Biochemist: This site on a flatworm SGNH hydrolase-type esterase domain-containing protein is crowded with charges of both signs and offers little hydrophobic surface. How can an antibody Fv compete with water for it?

The target is: MAADVPSQPEDPEGHGSWLSQHTRFVCQAKEREPDVLLIGDSVLSNFQHSYSYKQYIEPLHCLNFSIQNDQTQNVLWRILNGELDEIKVKVIVLAVGTHNKHSANEICAGIKKIIQVIKEKQPTAYIIVMVSQNYTTFNMYFL

The starting antibody is: VH: EVKLQESGGGLVQPGGSLKLSCATSGFTFSYLDMYWVRQTPEKRLEWVAYINDEGDSTYYPDTVKGRFTISRDNAKNTLYLQMSRLKSEDTAMYYCARERGRGKLDYWGQGTTVTVSS VL: DIVLTQSPSSLSASLGDTITITCHASQNIGNSLSWYQQKPGNIPKLLIYKASNLQTGVPSRFSGSGSGTGFTLTISSLQPEDIATYYCQQYNTRPGTFGGGTKLEIK

Structural biologist: All structures and binding outcomes here are computed predictions, not measurements. Numbering runs sequentially along each chain. Antibody residues are marked heavy or light; the rest are the target's. The parent is the best design so far.

Biochemist: Is heavy Leu32 to Phe expected to raise or lower affinity?

Structural biologist: It is expected to raise it greatly, and this mutant becomes the parent. The starting antibody has no reliable placement, whereas heavy Phe32, in CDR-H1, lies against Glu31 and Arg32. A flat ring plausibly suits the carbon stems of those charged side chains.

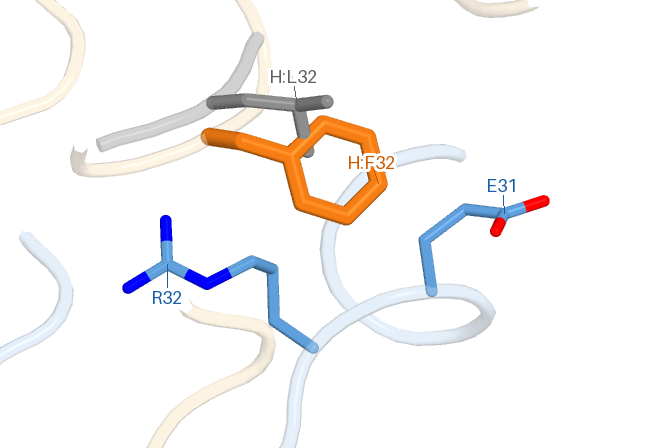
Heavy Leu32 to Phe beside Glu31 and Arg32, with the old side chain gray, the new orange and target residues blue. Throughout, dashed lines are the polar contacts of just the one model drawn; the description keeps to bonds found in a majority of the models.

Biochemist: Is binding preserved, improved or reduced following heavy Glu99 to Leu, heavy Arg102 to Gln and light Gly96 to Ser?

Structural biologist: Much improved, by prediction, and all three carry forward. In CDR-H3, heavy Leu99 replaces a hydrogen bond to His61 with packing. Heavy Gln102 gives up a salt bridge to Asp35, but its backbone hydrogen-bonds to His61 and the Glu33 backbone. Light Ser96 makes no lasting contact. No edit can take sole credit.

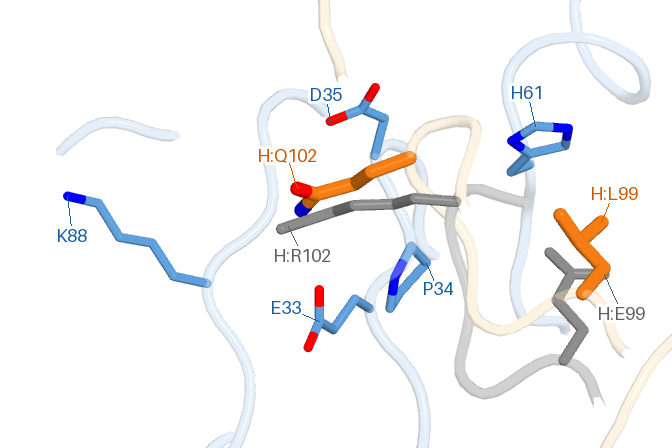
Heavy Arg102 to Gln and heavy Glu99 to Leu near Glu33, Asp35 and His61.

Biochemist: Were the antibody to carry light Tyr91 to Trp, how would it fare?

Structural biologist: Likely on par with the parent, which stays. Either ring at this CDR-L3 position rests on His61, so the extra bulk seems to add little.

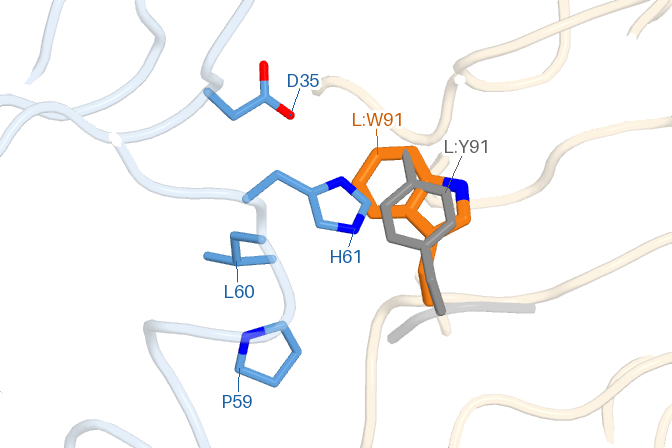
Light Tyr91 to Trp near Pro59, Leu60 and His61.

Biochemist: Should heavy Thr28 to Ile with heavy Gln102 to Arg enhance or reduce affinity?

Structural biologist: A steep reduction is expected, with no dependable pose. In the parent, heavy Thr28 in CDR-H1 has no stable contact, while heavy Gln102 engages Glu33 and His61. The blame cannot be divided.

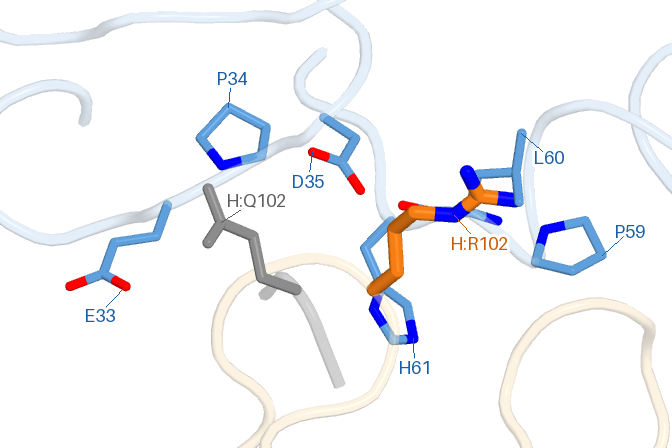
Heavy Gln102 to Arg, overlaid on the parent's pose, near Glu33, Asp35 and His61.

Biochemist: What becomes of binding after heavy Tyr31 to Asp and light Tyr91 to Arg?

Structural biologist: It is predicted to fall sharply, and the placement becomes uncertain. Heavy Tyr31, in CDR-H1, covers Cys27, Gln28 and Glu31 on a target helix, and light Tyr91 meets His61. Both rings give way to charges, and Glu31 may repel the aspartate.

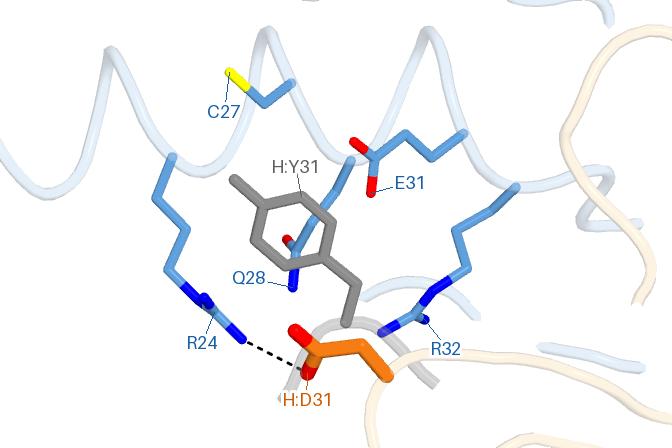
Heavy Tyr31 to Asp near Cys27, Gln28 and Glu31.

Biochemist: How would a mutant with heavy Tyr35 to Leu and heavy Gly103 to Phe compare?

Structural biologist: Likely far worse, lacking a convincing pose. The parent's heavy Tyr35, in CDR-H1, only grazes His61, while the backbone of heavy Gly103 hydrogen-bonds to it. Replacing that glycine could crowd or reshape CDR-H3, though either edit may be responsible.

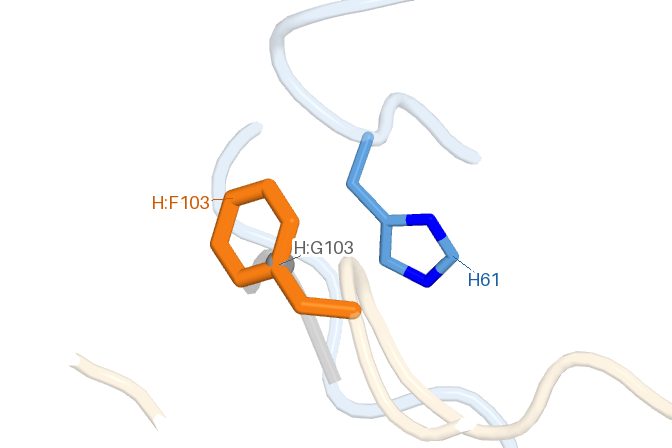
Heavy Gly103 to Phe beside His61.

Biochemist: Are heavy Arg100 to Lys, heavy Gln102 to Leu and light Arg94 to Pro expected to strengthen or weaken binding?

Structural biologist: They are expected to weaken it greatly. Heavy Lys100, in CDR-H3, keeps hydrogen bonds to the Glu31 and Glu33 backbones but loses the Glu33 salt bridge. Heavy Leu102 trades backbone hydrogen bonds for packing against Asp35, Leu60 and His61. Light Pro94, in CDR-L3, still touches Pro59 but cannot pair with Glu58. Losing both charge pairs may be costly.

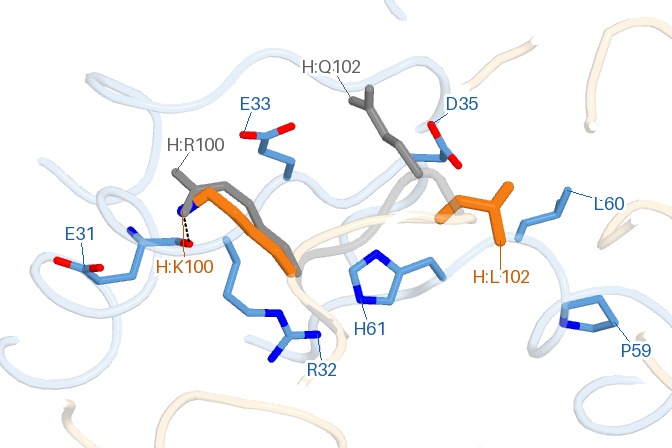
Heavy Arg100 to Lys and heavy Gln102 to Leu near Glu33, Asp35 and His61.

Biochemist: Does binding hold, rise or fall with heavy Tyr31 to Thr and light Tyr91 to Leu?

Structural biologist: Predicted binding falls a long way. Heavy Thr31 retains backbone hydrogen bonds to Gln28 and Arg32 and adds a bond to Glu31, but stops packing against Cys27 and Glu31. Light Leu91 still meets His61. Lost aromatic surface at either position could explain it.

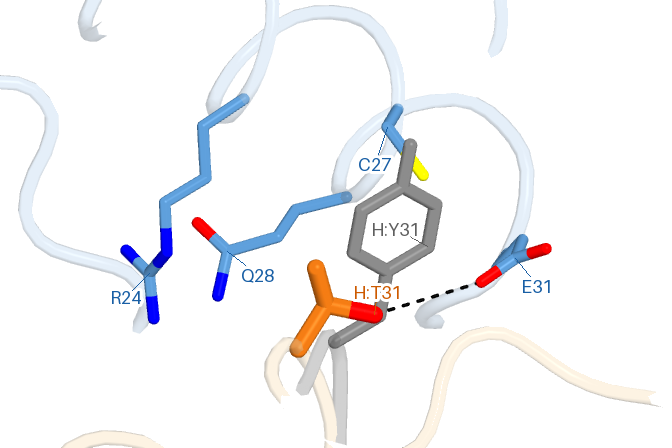
Heavy Tyr31 to Thr near Cys27, Gln28 and Glu31.

Biochemist: Suppose it carries heavy Tyr31 to Leu and heavy Leu99 to Phe?

Structural biologist: Likely much worse than the parent. Heavy Leu31 picks up Arg24 but leaves Glu31, and heavy Phe99 stays against His61. Such modest contact changes don't readily explain the drop.

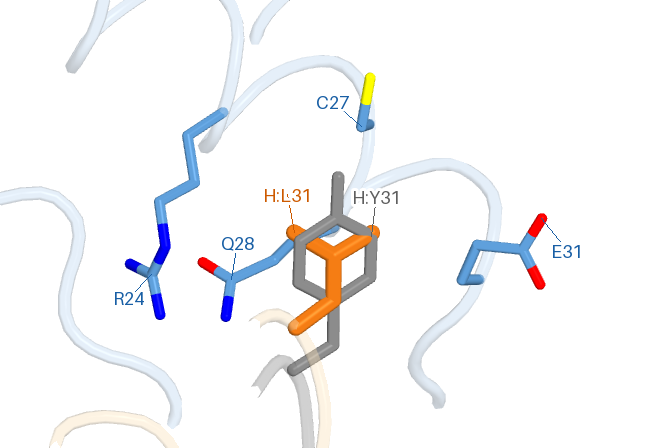
Heavy Tyr31 to Leu near Arg24, Cys27, Gln28 and Glu31.

Biochemist: Which way should heavy Asp53 to Leu move affinity?

Structural biologist: Down, in the prediction. This CDR-H2 aspartate forms a salt bridge with Arg24 and a hydrogen bond with Gln28, and leucine can make neither. Heavy Ser30 and heavy Glu54 also lose bonds to Arg24, and heavy Tyr31 its bond to Gln28, suggesting a disrupted polar network.

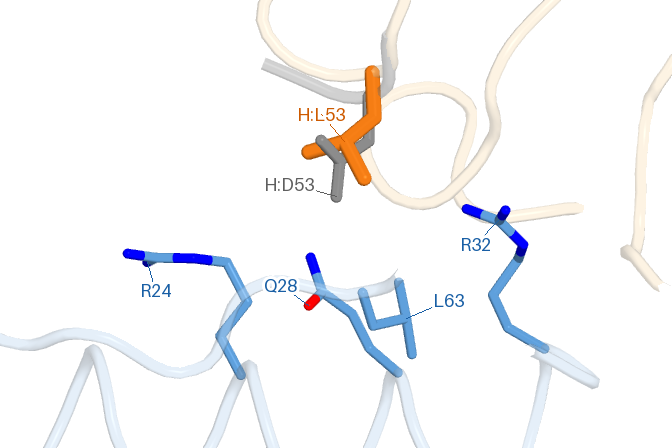
Heavy Asp53 to Leu near Arg24, Gln28, Arg32 and Leu63.

Biochemist: Is binding preserved, improved or reduced following heavy Arg100 to Lys and heavy Gln102 to Arg?

Structural biologist: Improved, as modelled, making this the new parent. Heavy Lys100 loses the Glu33 salt bridge but still holds the target backbone. Heavy Arg102 exchanges backbone hydrogen bonds for packing across Asp35, Leu60 and His61, and heavy Asp53 gains a salt bridge to Arg32. Both edits also occur in much poorer mutants, so their value seems to depend on their company.

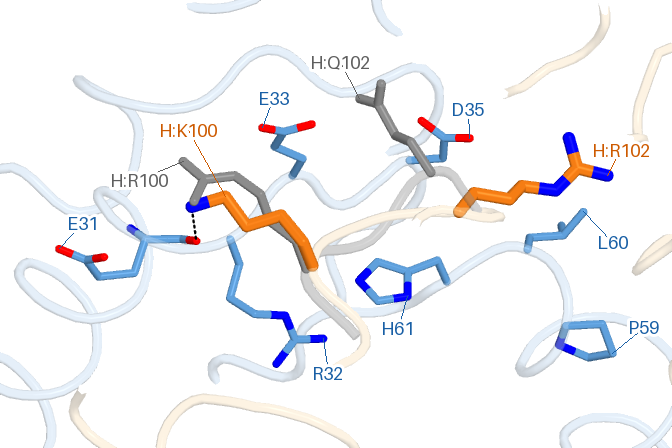
Heavy Arg100 to Lys and heavy Gln102 to Arg near Glu33, Asp35, Leu60 and His61.

Biochemist: How would it fare with heavy Ser30 to Tyr, heavy Ser57 to Trp and heavy Thr58 to Asp?

Structural biologist: Likely far below the parent. Heavy Tyr30, in CDR-H1, swaps a backbone hydrogen bond to Arg24 for packing. In CDR-H2, heavy Trp57 loses serine's bond to Glu58 while spreading over Gln48, His49, Lys54 and Glu58, and heavy Asp58, like threonine, only brushes Lys54. Nearby hydrogen bonds to Gln48, Lys54 and Gln55 disappear. Added packing apparently fails to repay the lost polar contacts.

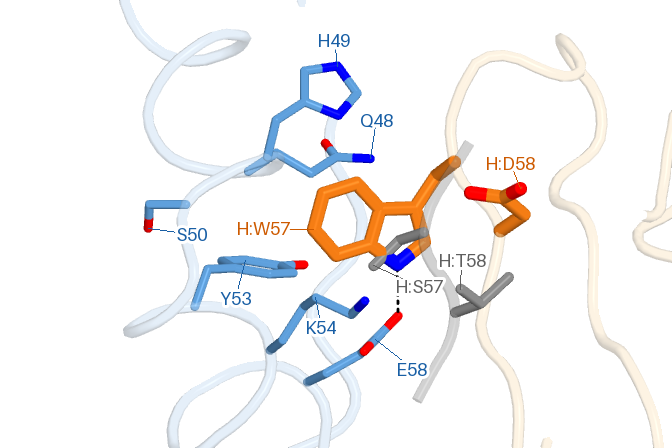
Heavy Ser57 to Trp and heavy Thr58 to Asp near Gln48, His49, Lys54 and Glu58.

Biochemist: Would heavy Asp53 to Leu with heavy Asp56 to Tyr enhance or reduce affinity?

Structural biologist: A reduction is expected. Heavy Tyr56, in CDR-H2, keeps the Gln48 hydrogen bond and adds contact with His49, but heavy Leu53 forfeits bonds to Arg24, Gln28 and Arg32. Given its effect alone, the leucine is the probable cause.

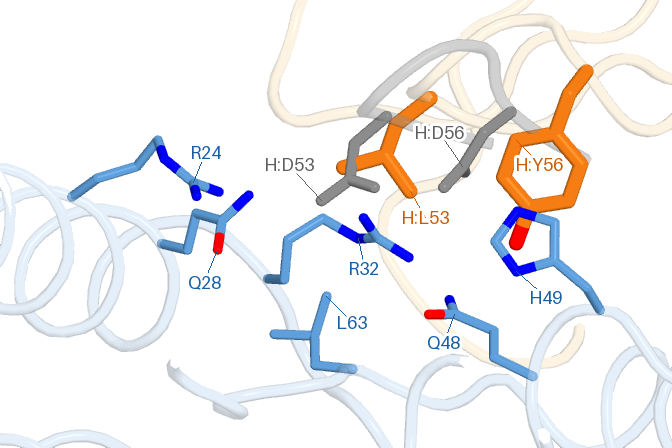
Heavy Asp53 to Leu and heavy Asp56 to Tyr near Arg24, Gln28, Gln48 and His49.

Biochemist: How does binding respond to heavy Tyr50 to Leu, heavy Lys100 to Ile and heavy Gly101 to Ser?

Structural biologist: It is predicted to be greatly reduced, with no trustworthy pose. In the parent, heavy Tyr50 of CDR-H2 leans on Glu58, heavy Lys100 bonds to the Glu31 backbone, and heavy Gly101 skims Glu33 and His61. Isoleucine's side chain cannot donate a hydrogen bond, but any of the three edits may contribute.

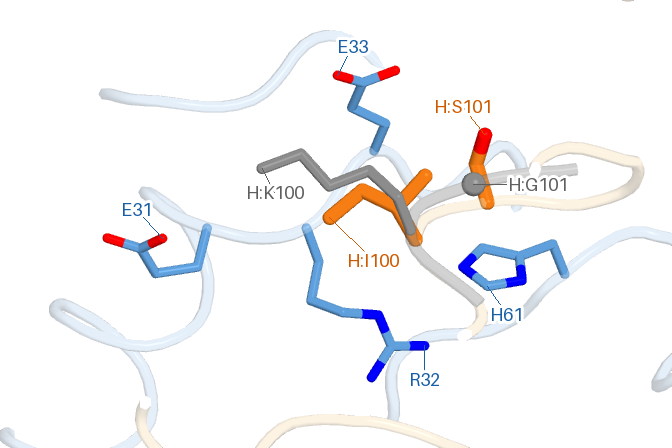
Heavy Lys100 to Ile and heavy Gly101 to Ser, overlaid on the parent's pose, near Glu31, Glu33 and His61.

Biochemist: And were it to carry heavy Arg102 to Lys?

Structural biologist: Likely far worse, with no settled placement. The charge is unchanged, so arginine's reach and flat guanidinium group may be what suit Asp35, Leu60 and His61 in this parent.

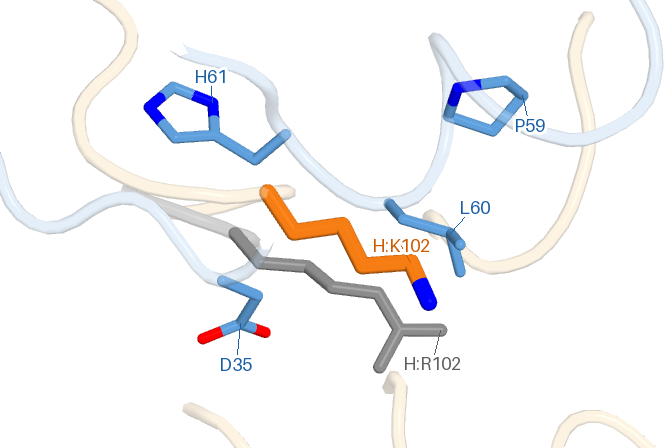
Heavy Arg102 to Lys, overlaid on the parent's pose, near Asp35, Leu60 and His61.

Biochemist: Are heavy Asp53 to Ser and heavy Thr58 to Ser expected to raise or lower affinity?

Structural biologist: They are expected to do neither, and the parent stays. Heavy Ser53 loses the salt bridges to Arg24 and Arg32 but keeps the Gln28 hydrogen bond; heavy Ser58 remains marginal beside Lys54. Set against leucine, this suggests that a small polar group matters more than charge at heavy position 53.

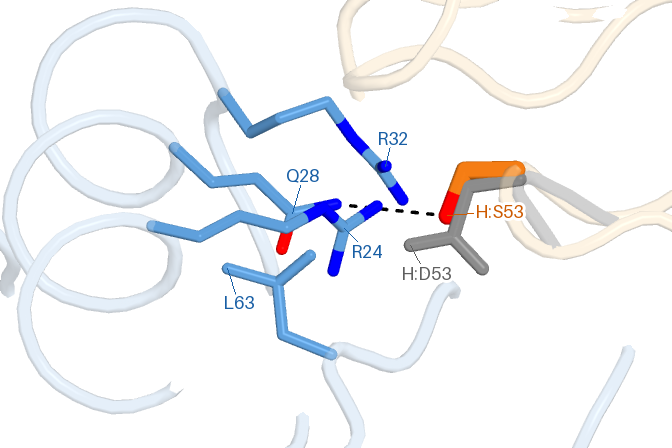
Heavy Asp53 to Ser near Arg24, Gln28 and Arg32.

Biochemist: Which design comes out best overall?

Structural biologist: The one carrying heavy Leu32 to Phe, heavy Glu99 to Leu, heavy Arg100 to Lys and light Gly96 to Ser, with heavy Arg102 restored. It is predicted to bind far better than the start, with a confidently modelled interface.

Its sequence is: VH: EVKLQESGGGLVQPGGSLKLSCATSGFTFSYFDMYWVRQTPEKRLEWVAYINDEGDSTYYPDTVKGRFTISRDNAKNTLYLQMSRLKSEDTAMYYCARLKGRGKLDYWGQGTTVTVSS VL: DIVLTQSPSSLSASLGDTITITCHASQNIGNSLSWYQQKPGNIPKLLIYKASNLQTGVPSRFSGSGSGTGFTLTISSLQPEDIATYYCQQYNTRPSTFGGGTKLEIK

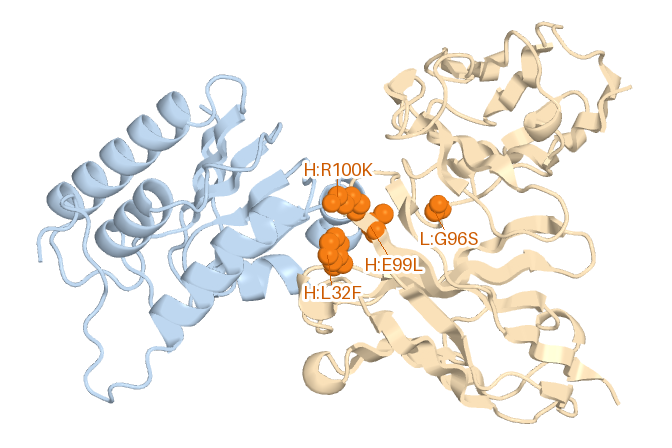
The final complex, with the target pale blue, the antibody pale orange and side chains that differ from the start as orange spheres.

Biochemist: So what does this target want from a binder?

Structural biologist: The predictions favor aromatic rings against the helix around Glu31: heavy Phe32 most clearly, and probably heavy Tyr31. Around His61 they favor heavy Leu99 and heavy Arg102, the latter alongside heavy Lys100 holding the target backbone. They favor a small hydrogen-bonding residue, Asp or Ser, at heavy position 53 facing Gln28. Less certainly, since the evidence comes from combined edits, they support keeping heavy Gly103 at His61, and heavy Ser57 and light Arg94 at Glu58. They argue against trading CDR-H2's polar contacts for hydrophobic bulk, and against treating lysine as a substitute for heavy Arg102.